Student: The target is a DUF2969 domain-containing protein from Secundilactobacillus: MSKKKQPVEVAIDEITLNGADALQVSIKDQVVGTIQTTEKGFEAQVGDDRPVKVKSQDEGVEYLIQAYNLHH

The starting nanobody, numbered sequentially along its chain, is: QVQLVESGGGLVQAGGSLRLSCAASGNFIAILADGWYRQTPGSQRELVATIDTIFGANAGNTNYVDSVKGRFTISGDNAKNTVYLQMSSLKPEDTAVYYCNLLIIPSKSYRLGDYWGQGTQVTVSS

The two are predicted to dock like this:
Amino acid sequence: MSKKKQPVEVAIDEITLNGADALQVSIKDQVVGTIQTTEKGFEAQVGDDRPVKVKSQDEGVEYLIQAYNLHH
Amino acid sequence: QVQLVESGGGLVQAGGSLRLSCAASGNFIAILADGWYRQTPGSQRELVATIDTIFGANAGNTNYVDSVKGRFTISGDNAKNTVYLQMSSLKPEDTAVYYCNLLIIPSKSYRLGDYWGQGTQVTVSS
Repeated sequence: MSKKKQPVEVAIDEITLNGADALQVSIKDQVVGTIQTTEKGFEAQVGDDRPVKVKSQDEGVEYLIQAYNLHH
Repeated sequence: QVQLVESGGGLVQAGGSLRLSCAASGNFIAILADGWYRQTPGSQRELVATIDTIFGANAGNTNYVDSVKGRFTISGDNAKNTVYLQMSSLKPEDTAVYYCNLLIIPSKSYRLGDYWGQGTQVTVSS
């Protein structure tokens, strides 16, 4: 393989948050936020901001990536 | 599944131009980085151009191998999930199979991965 420009680092990890399953999104080794499963669906949270309701984990991941793009 | 389709190759005279396209389809959340590579028989794939797709204040940041600087331009159309390589002032040494490479987050699995097209032949006659 020829040299490739260093790829953008995005990690999406399954974690336990307050005893429940969640996804954590990190970009360039910085945690952007989480997506938690709730009794009524899913919530995405950028850092310590107010959580927002999302319709799916996919929507949550997309939300967090877009939030990162707006501030970087 | 995610599929990449390259198009736009063909036969062109030296000094001519071609525009390559790479369209992504399937169930994915985001395309994070785009690249074009080329390969001649008996050689390894060579990086030609890259573009950052969605990250940071420097979104759209590009990089080119020295041999194509000023002649090739990489760009993207997020609405169509397509990346382009505009090739101008083509030389016989640009003859190769051109491959697109996209770094993609698939739906549901979320495992970031490199995806490759099948390649498109570019032939530049003298």

Where does it sit?

Tutor: Against the target's lysine-bearing N-terminal loop, strand residues including Val10 and Ile12, and a helical face from Gln57 to Asn69. All structures and outcomes here are computed, with no measured affinities behind them. Each round is compared with the template, the best design so far.

Student: What do I54V and F55L, in CDR2, do?

Tutor: Computed binding is about unchanged, so the template stays. Binder Phe55 rests against target Val8, Ile65 and Tyr68. Leu55 touches Ile65 and takes over Ile54's backbone hydrogen bond to target Asn69, while Val54 meets Val8. The pair seems to trade roles.

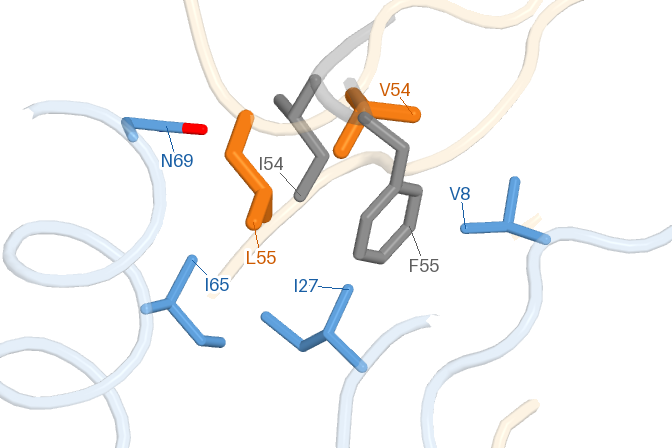
F55L and I54V near target Val8, Ile27, Ile65 and Asn69, with the old binder laid onto the new pose, old side chains gray, new ones orange and target residues blue. Throughout, dashed lines are the polar contacts of just the one model drawn; the text counts only contacts that most of the models share.

Student: And I54G, A57P and L112Q?

Tutor: The modelled interaction gets weaker, with no reliable pose. Glycine may loosen CDR2 and proline may distort it, while CDR3's Leu112 gives up a greasy side chain beside target Val10. Their effects can't be separated.

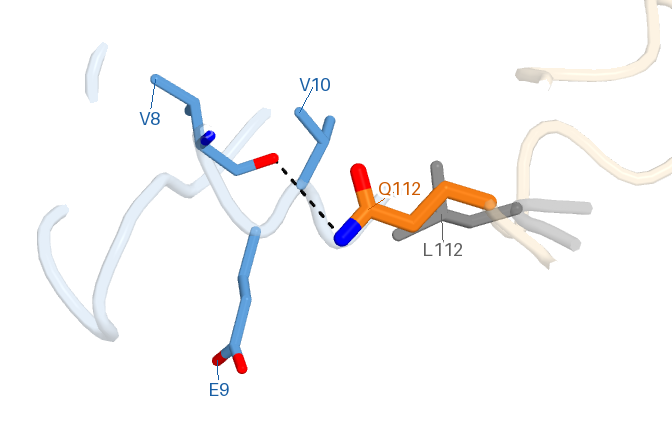
L112Q beside target Val8, Glu9 and Val10.

Student: What about D52R, S107T and L112F?

Tutor: Computed binding goes down, and the placement is uncertain. Binder Asp52 forms a salt bridge with target Lys5, which arginine could repel. The other swaps add bulk near target Asp58 and Val10 and may also contribute.

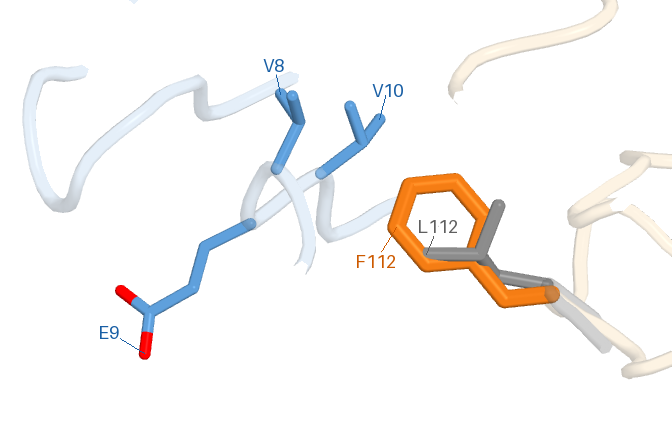
L112F laid onto the template's pose, by target Val8, Glu9 and Val10.

Student: L32I, T50K and Y110D?

Tutor: The modelled interaction weakens, without a dependable pose. CDR3's Tyr110 covers target Ile12, Leu23 and Val61 and hydrogen-bonds to Asp58, so aspartate seems ill suited. But Lys50 also brings positive charge toward target Lys5, and Ile32 reshapes a contact with Val10.

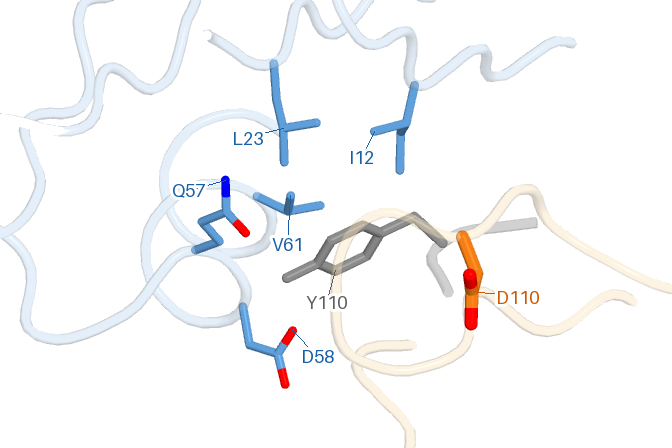
Y110D laid onto the template's pose, among target Ile12, Leu23, Gln57, Asp58 and Val61.

Student: How do I54S, N101Y and D114Q fare?

Tutor: Down goes computed binding, and no clear pose emerges. In the template, Asn101 hydrogen-bonds to target Lys4 and Asp114 pairs with its charge. Disturbing these could matter, as could shrinking Ile54.

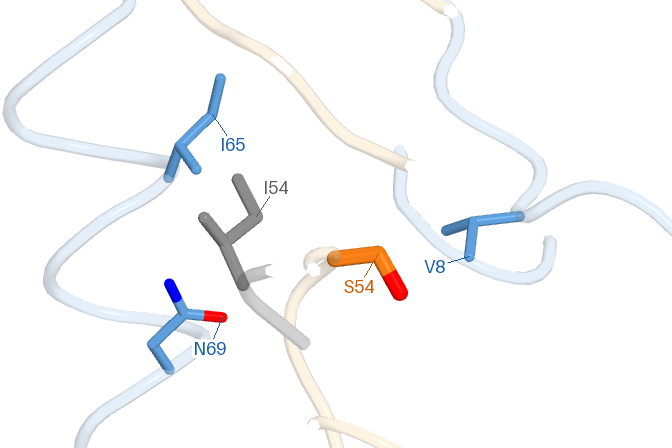
I54S laid onto the template's pose, near target Val8, Ile65 and Asn69.

Student: What happens with A30I and D34G, in CDR1?

Tutor: Computed binding goes up, and both enter the template. Ala30 only grazes target Ile65, whereas the longer isoleucine settles against it, plausibly burying more hydrophobic surface. Binder position 34 makes no lasting contact either way, though it could act indirectly.

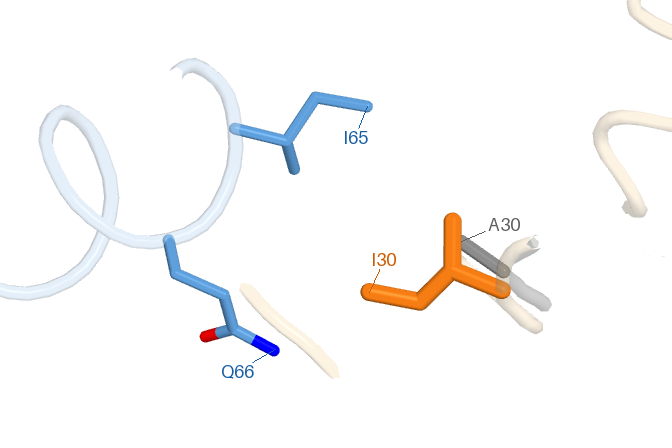
A30I beside target Ile65 and Gln66.

Student: And next door, I29L?

Tutor: The modelled interaction gets much weaker. Ile29 lies across target Asp58, Val61 and Glu62, but leucine meets Gln57 and Asp58. The pose shifts, and binder Ser107 loses its hydrogen bond to Asp58. Where the side chain branches may matter here.

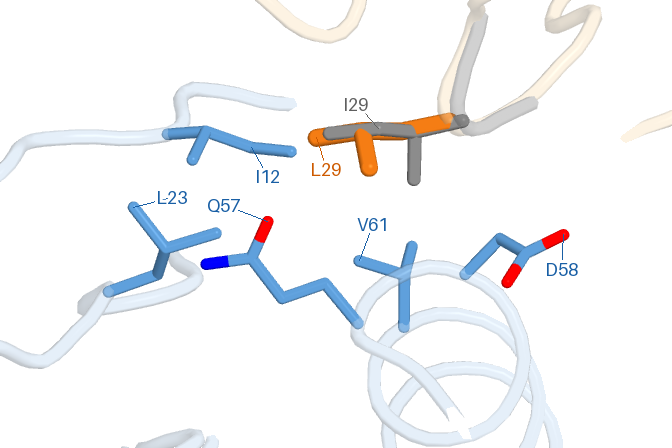
I29L with target Ile12, Leu23, Gln57, Asp58 and Val61, the old binder laid onto the new pose.

Student: What does I54T do alone?

Tutor: It sends computed binding down. Ile54 both leans on target Asn69 and bonds to it through the backbone, while threonine just brushes Ile65 and Asn69. The smaller, polar side chain may hold the loop there less well.

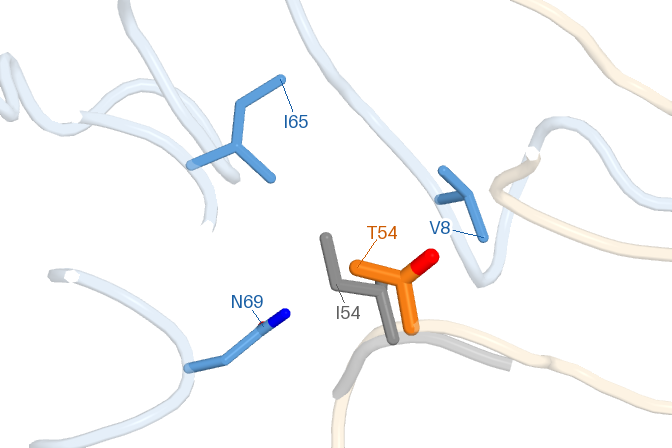
I54T near target Val8, Ile65 and Asn69.

Student: F55I with S107Y?

Tutor: Computed binding drops sharply, leaving no trustworthy pose. Phe55's ring now spans target Val8, Val10, Ile27 and Tyr68, which isoleucine may cover poorly. Tyrosine could also be too bulky to keep Ser107's bond to target Asp58.

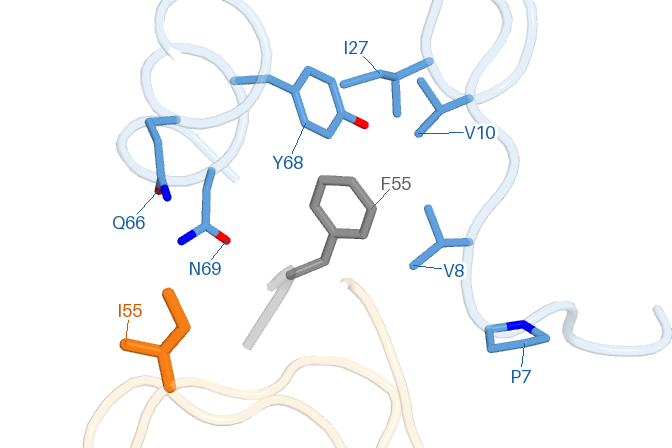
F55I laid onto the template's pose, with target Pro7, Val8, Val10, Ile27, Gln66, Tyr68 and Asn69.

Student: S107R, Y110S and L112Y, all in CDR3?

Tutor: The modelled interaction is far weaker, and the pose unresolved. Serine lacks the ring that Tyr110 lays on the target's hydrophobic patch. Larger residues also replace Ser107, by target Asp58, and Leu112, which only skims Val8 and Val10, so the cause stays open.

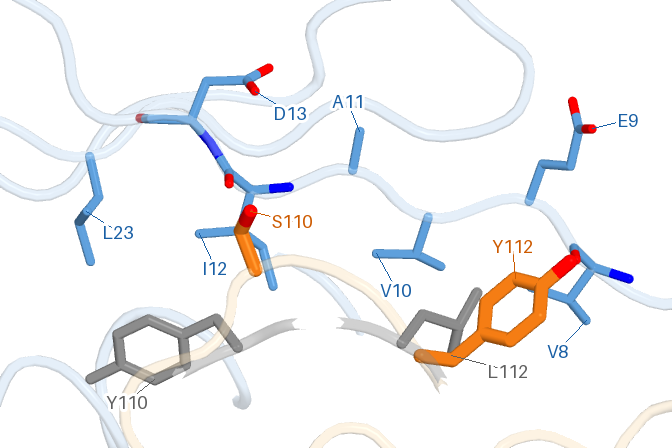
Y110S and L112Y laid onto the template's pose, by target Val8 through Asp13 and Leu23.

Student: What about I29L, I54V and L103W?

Tutor: Computed binding goes down. The pose moves, leaving Leu29 on target Gln57 and Val54 without a stable partner. In CDR3, Trp103 reaches target Lys4, Gln6 and Pro7 instead of Val8. Binder Ile30 loses Ile65, and Phe55 loses Ile27 and Tyr68, which may outweigh the new contacts.

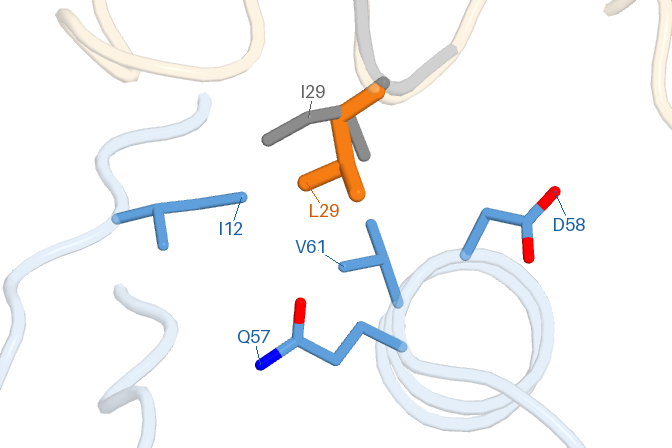
I29L with target Ile12, Gln57, Asp58 and Val61, the old binder laid onto the new pose.

Student: And L112Q by itself?

Tutor: The modelled interaction holds about level, so the template keeps leucine. Glutamine's amide turns a glancing contact into hydrogen bonds with the backbone of target Val8 and Val10. That may be offset by Phe55 losing target Ile27 and Tyr68, and Tyr110 losing its bond to Asp58's backbone.

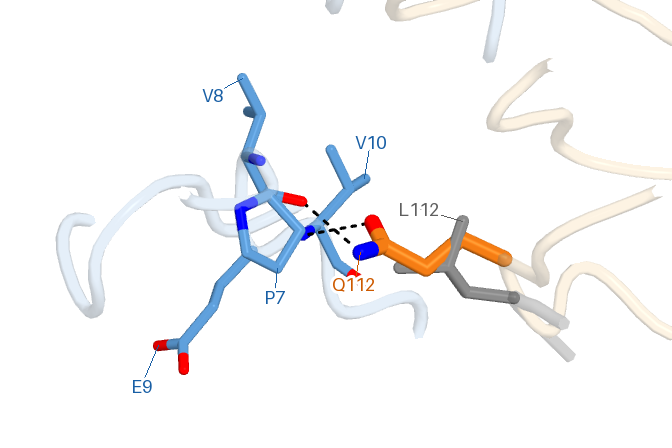
L112Q alongside target Pro7, Val8, Glu9 and Val10.

Student: What does L103D do?

Tutor: The modelled interaction gets stronger, and Asp103 joins the template. Like leucine it touches target Val8, but it adds a salt bridge to Lys5. The framework's Tyr37 also bonds to Lys5's backbone, and Leu47 gains contact with target Lys3 and Lys4. Negative charge probably suits this basic loop.

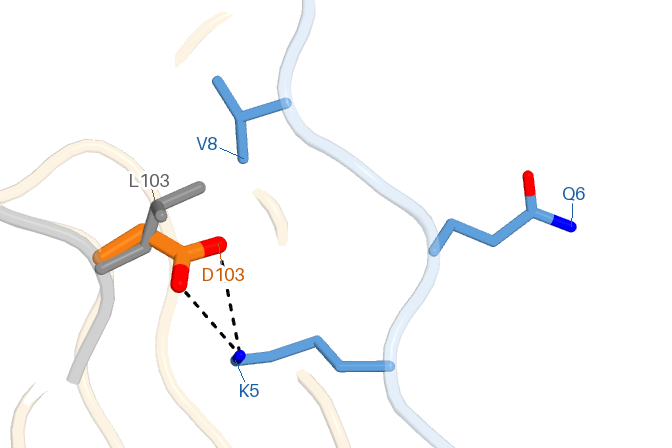
L103D near target Lys5, Gln6 and Val8.

Student: A57G, N58S and L112Q together?

Tutor: Computed binding goes up, and all three are carried forward. Gln112 bonds to the backbone of target Val8 and Val10 and lies against Glu9. Binder positions 57 and 58, in CDR2, have no consistent contact before or after. Asp103 trades Val8 and its Lys5 salt bridge for target Pro7. Since L112Q alone was neutral on the earlier template, the contacts don't settle what helps.

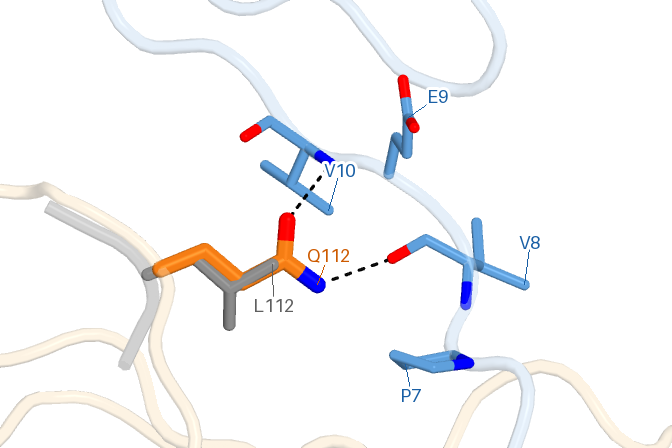
L112Q beside target Pro7, Val8, Glu9 and Val10.

Student: How does I29L fare on this template?

Tutor: Computed binding falls steeply. Leucine keeps target Asp58 and Val61 but loses Glu62, while binder Tyr110 gains contact with Asp58. Such small changes hardly explain the size of the drop.

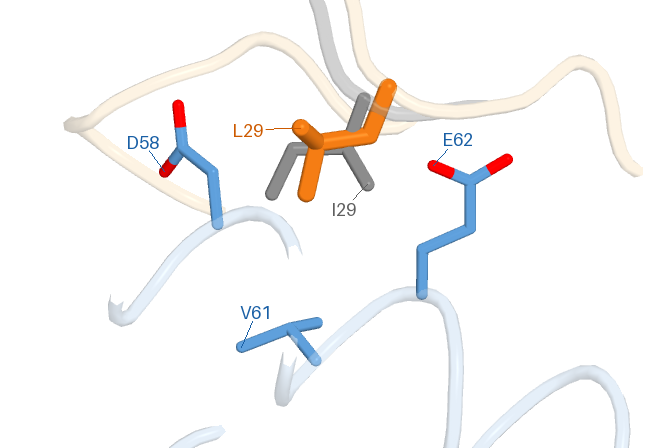
I29L against target Asp58, Val61 and Glu62.

Student: And I29L with I31M and I54A?

Tutor: The modelled interaction again gets much weaker. Yet Leu29 keeps Ile29's partners, Ala54 keeps the backbone bond to target Asn69 while losing the packing, and binder position 31 stays without a firm contact. The contacts explain little here, though every variant carrying Leu29 does worse.

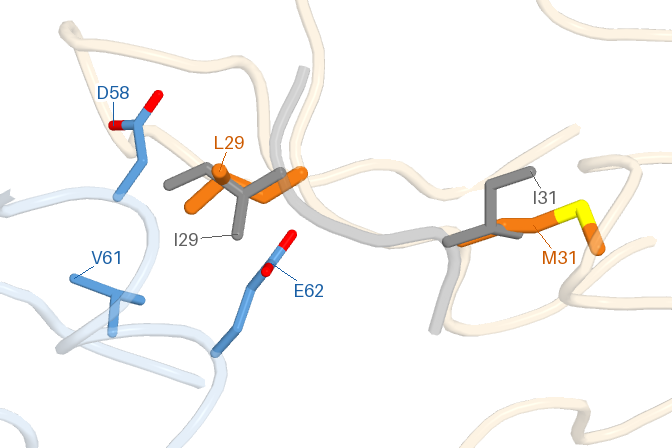
I29L and I31M near target Asp58, Val61 and Glu62.

Student: Which design comes out best overall?

Tutor: The template carrying A30I, D34G, A57G, N58S, L103D and L112Q. Its computed binding is far above the start's, with moderate confidence in the interface: QVQLVESGGGLVQAGGSLRLSCAASGNFIIILAGGWYRQTPGSQRELVATIDTIFGGSAGNTNYVDSVKGRFTISGDNAKNTVYLQMSSLKPEDTAVYYCNLDIIPSKSYRQGDYWGQGTQVTVSS

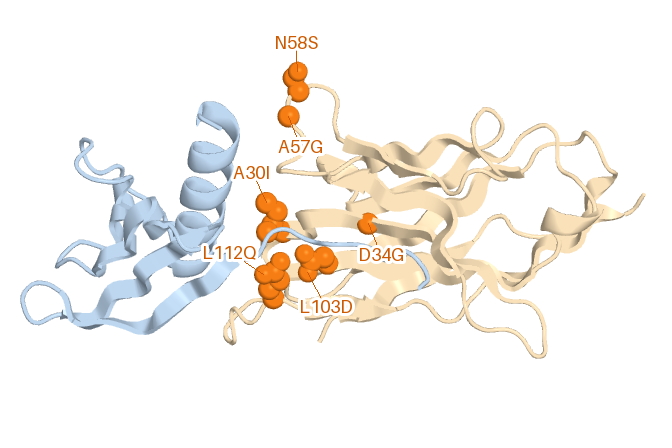
The whole final complex, target pale blue and binder pale orange, with side chains that differ from the start as orange spheres.

Student: So what does this target want from a binder?

Tutor: The predictions favor hydrophobic cover along its helix: binder Ile29 on Val61 and Glu62, Ile30 on Ile65, and Ile54 at Asn69. The best design also sets Phe55 among target Val8, Ile27, Ile65 and Tyr68, although leucine is tolerated there alongside Val54. Tyr110 covers target Ile12, Leu23 and Val61 and joins the small Ser107 in hydrogen-bonding to Asp58.

Near the target's N-terminal loop, they favor acidic and polar residues: binder Asp103, with Asn101 and Asp114 engaging Lys5. Gln112 fits the adjoining backbone, though it brings no predicted gain alone.

They disfavor leucine at binder position 29 and threonine at 54. With less certainty, because those swaps come in groups, they also argue against removing Tyr110's ring, enlarging Ser107, or placing positive charge near the target's lysines.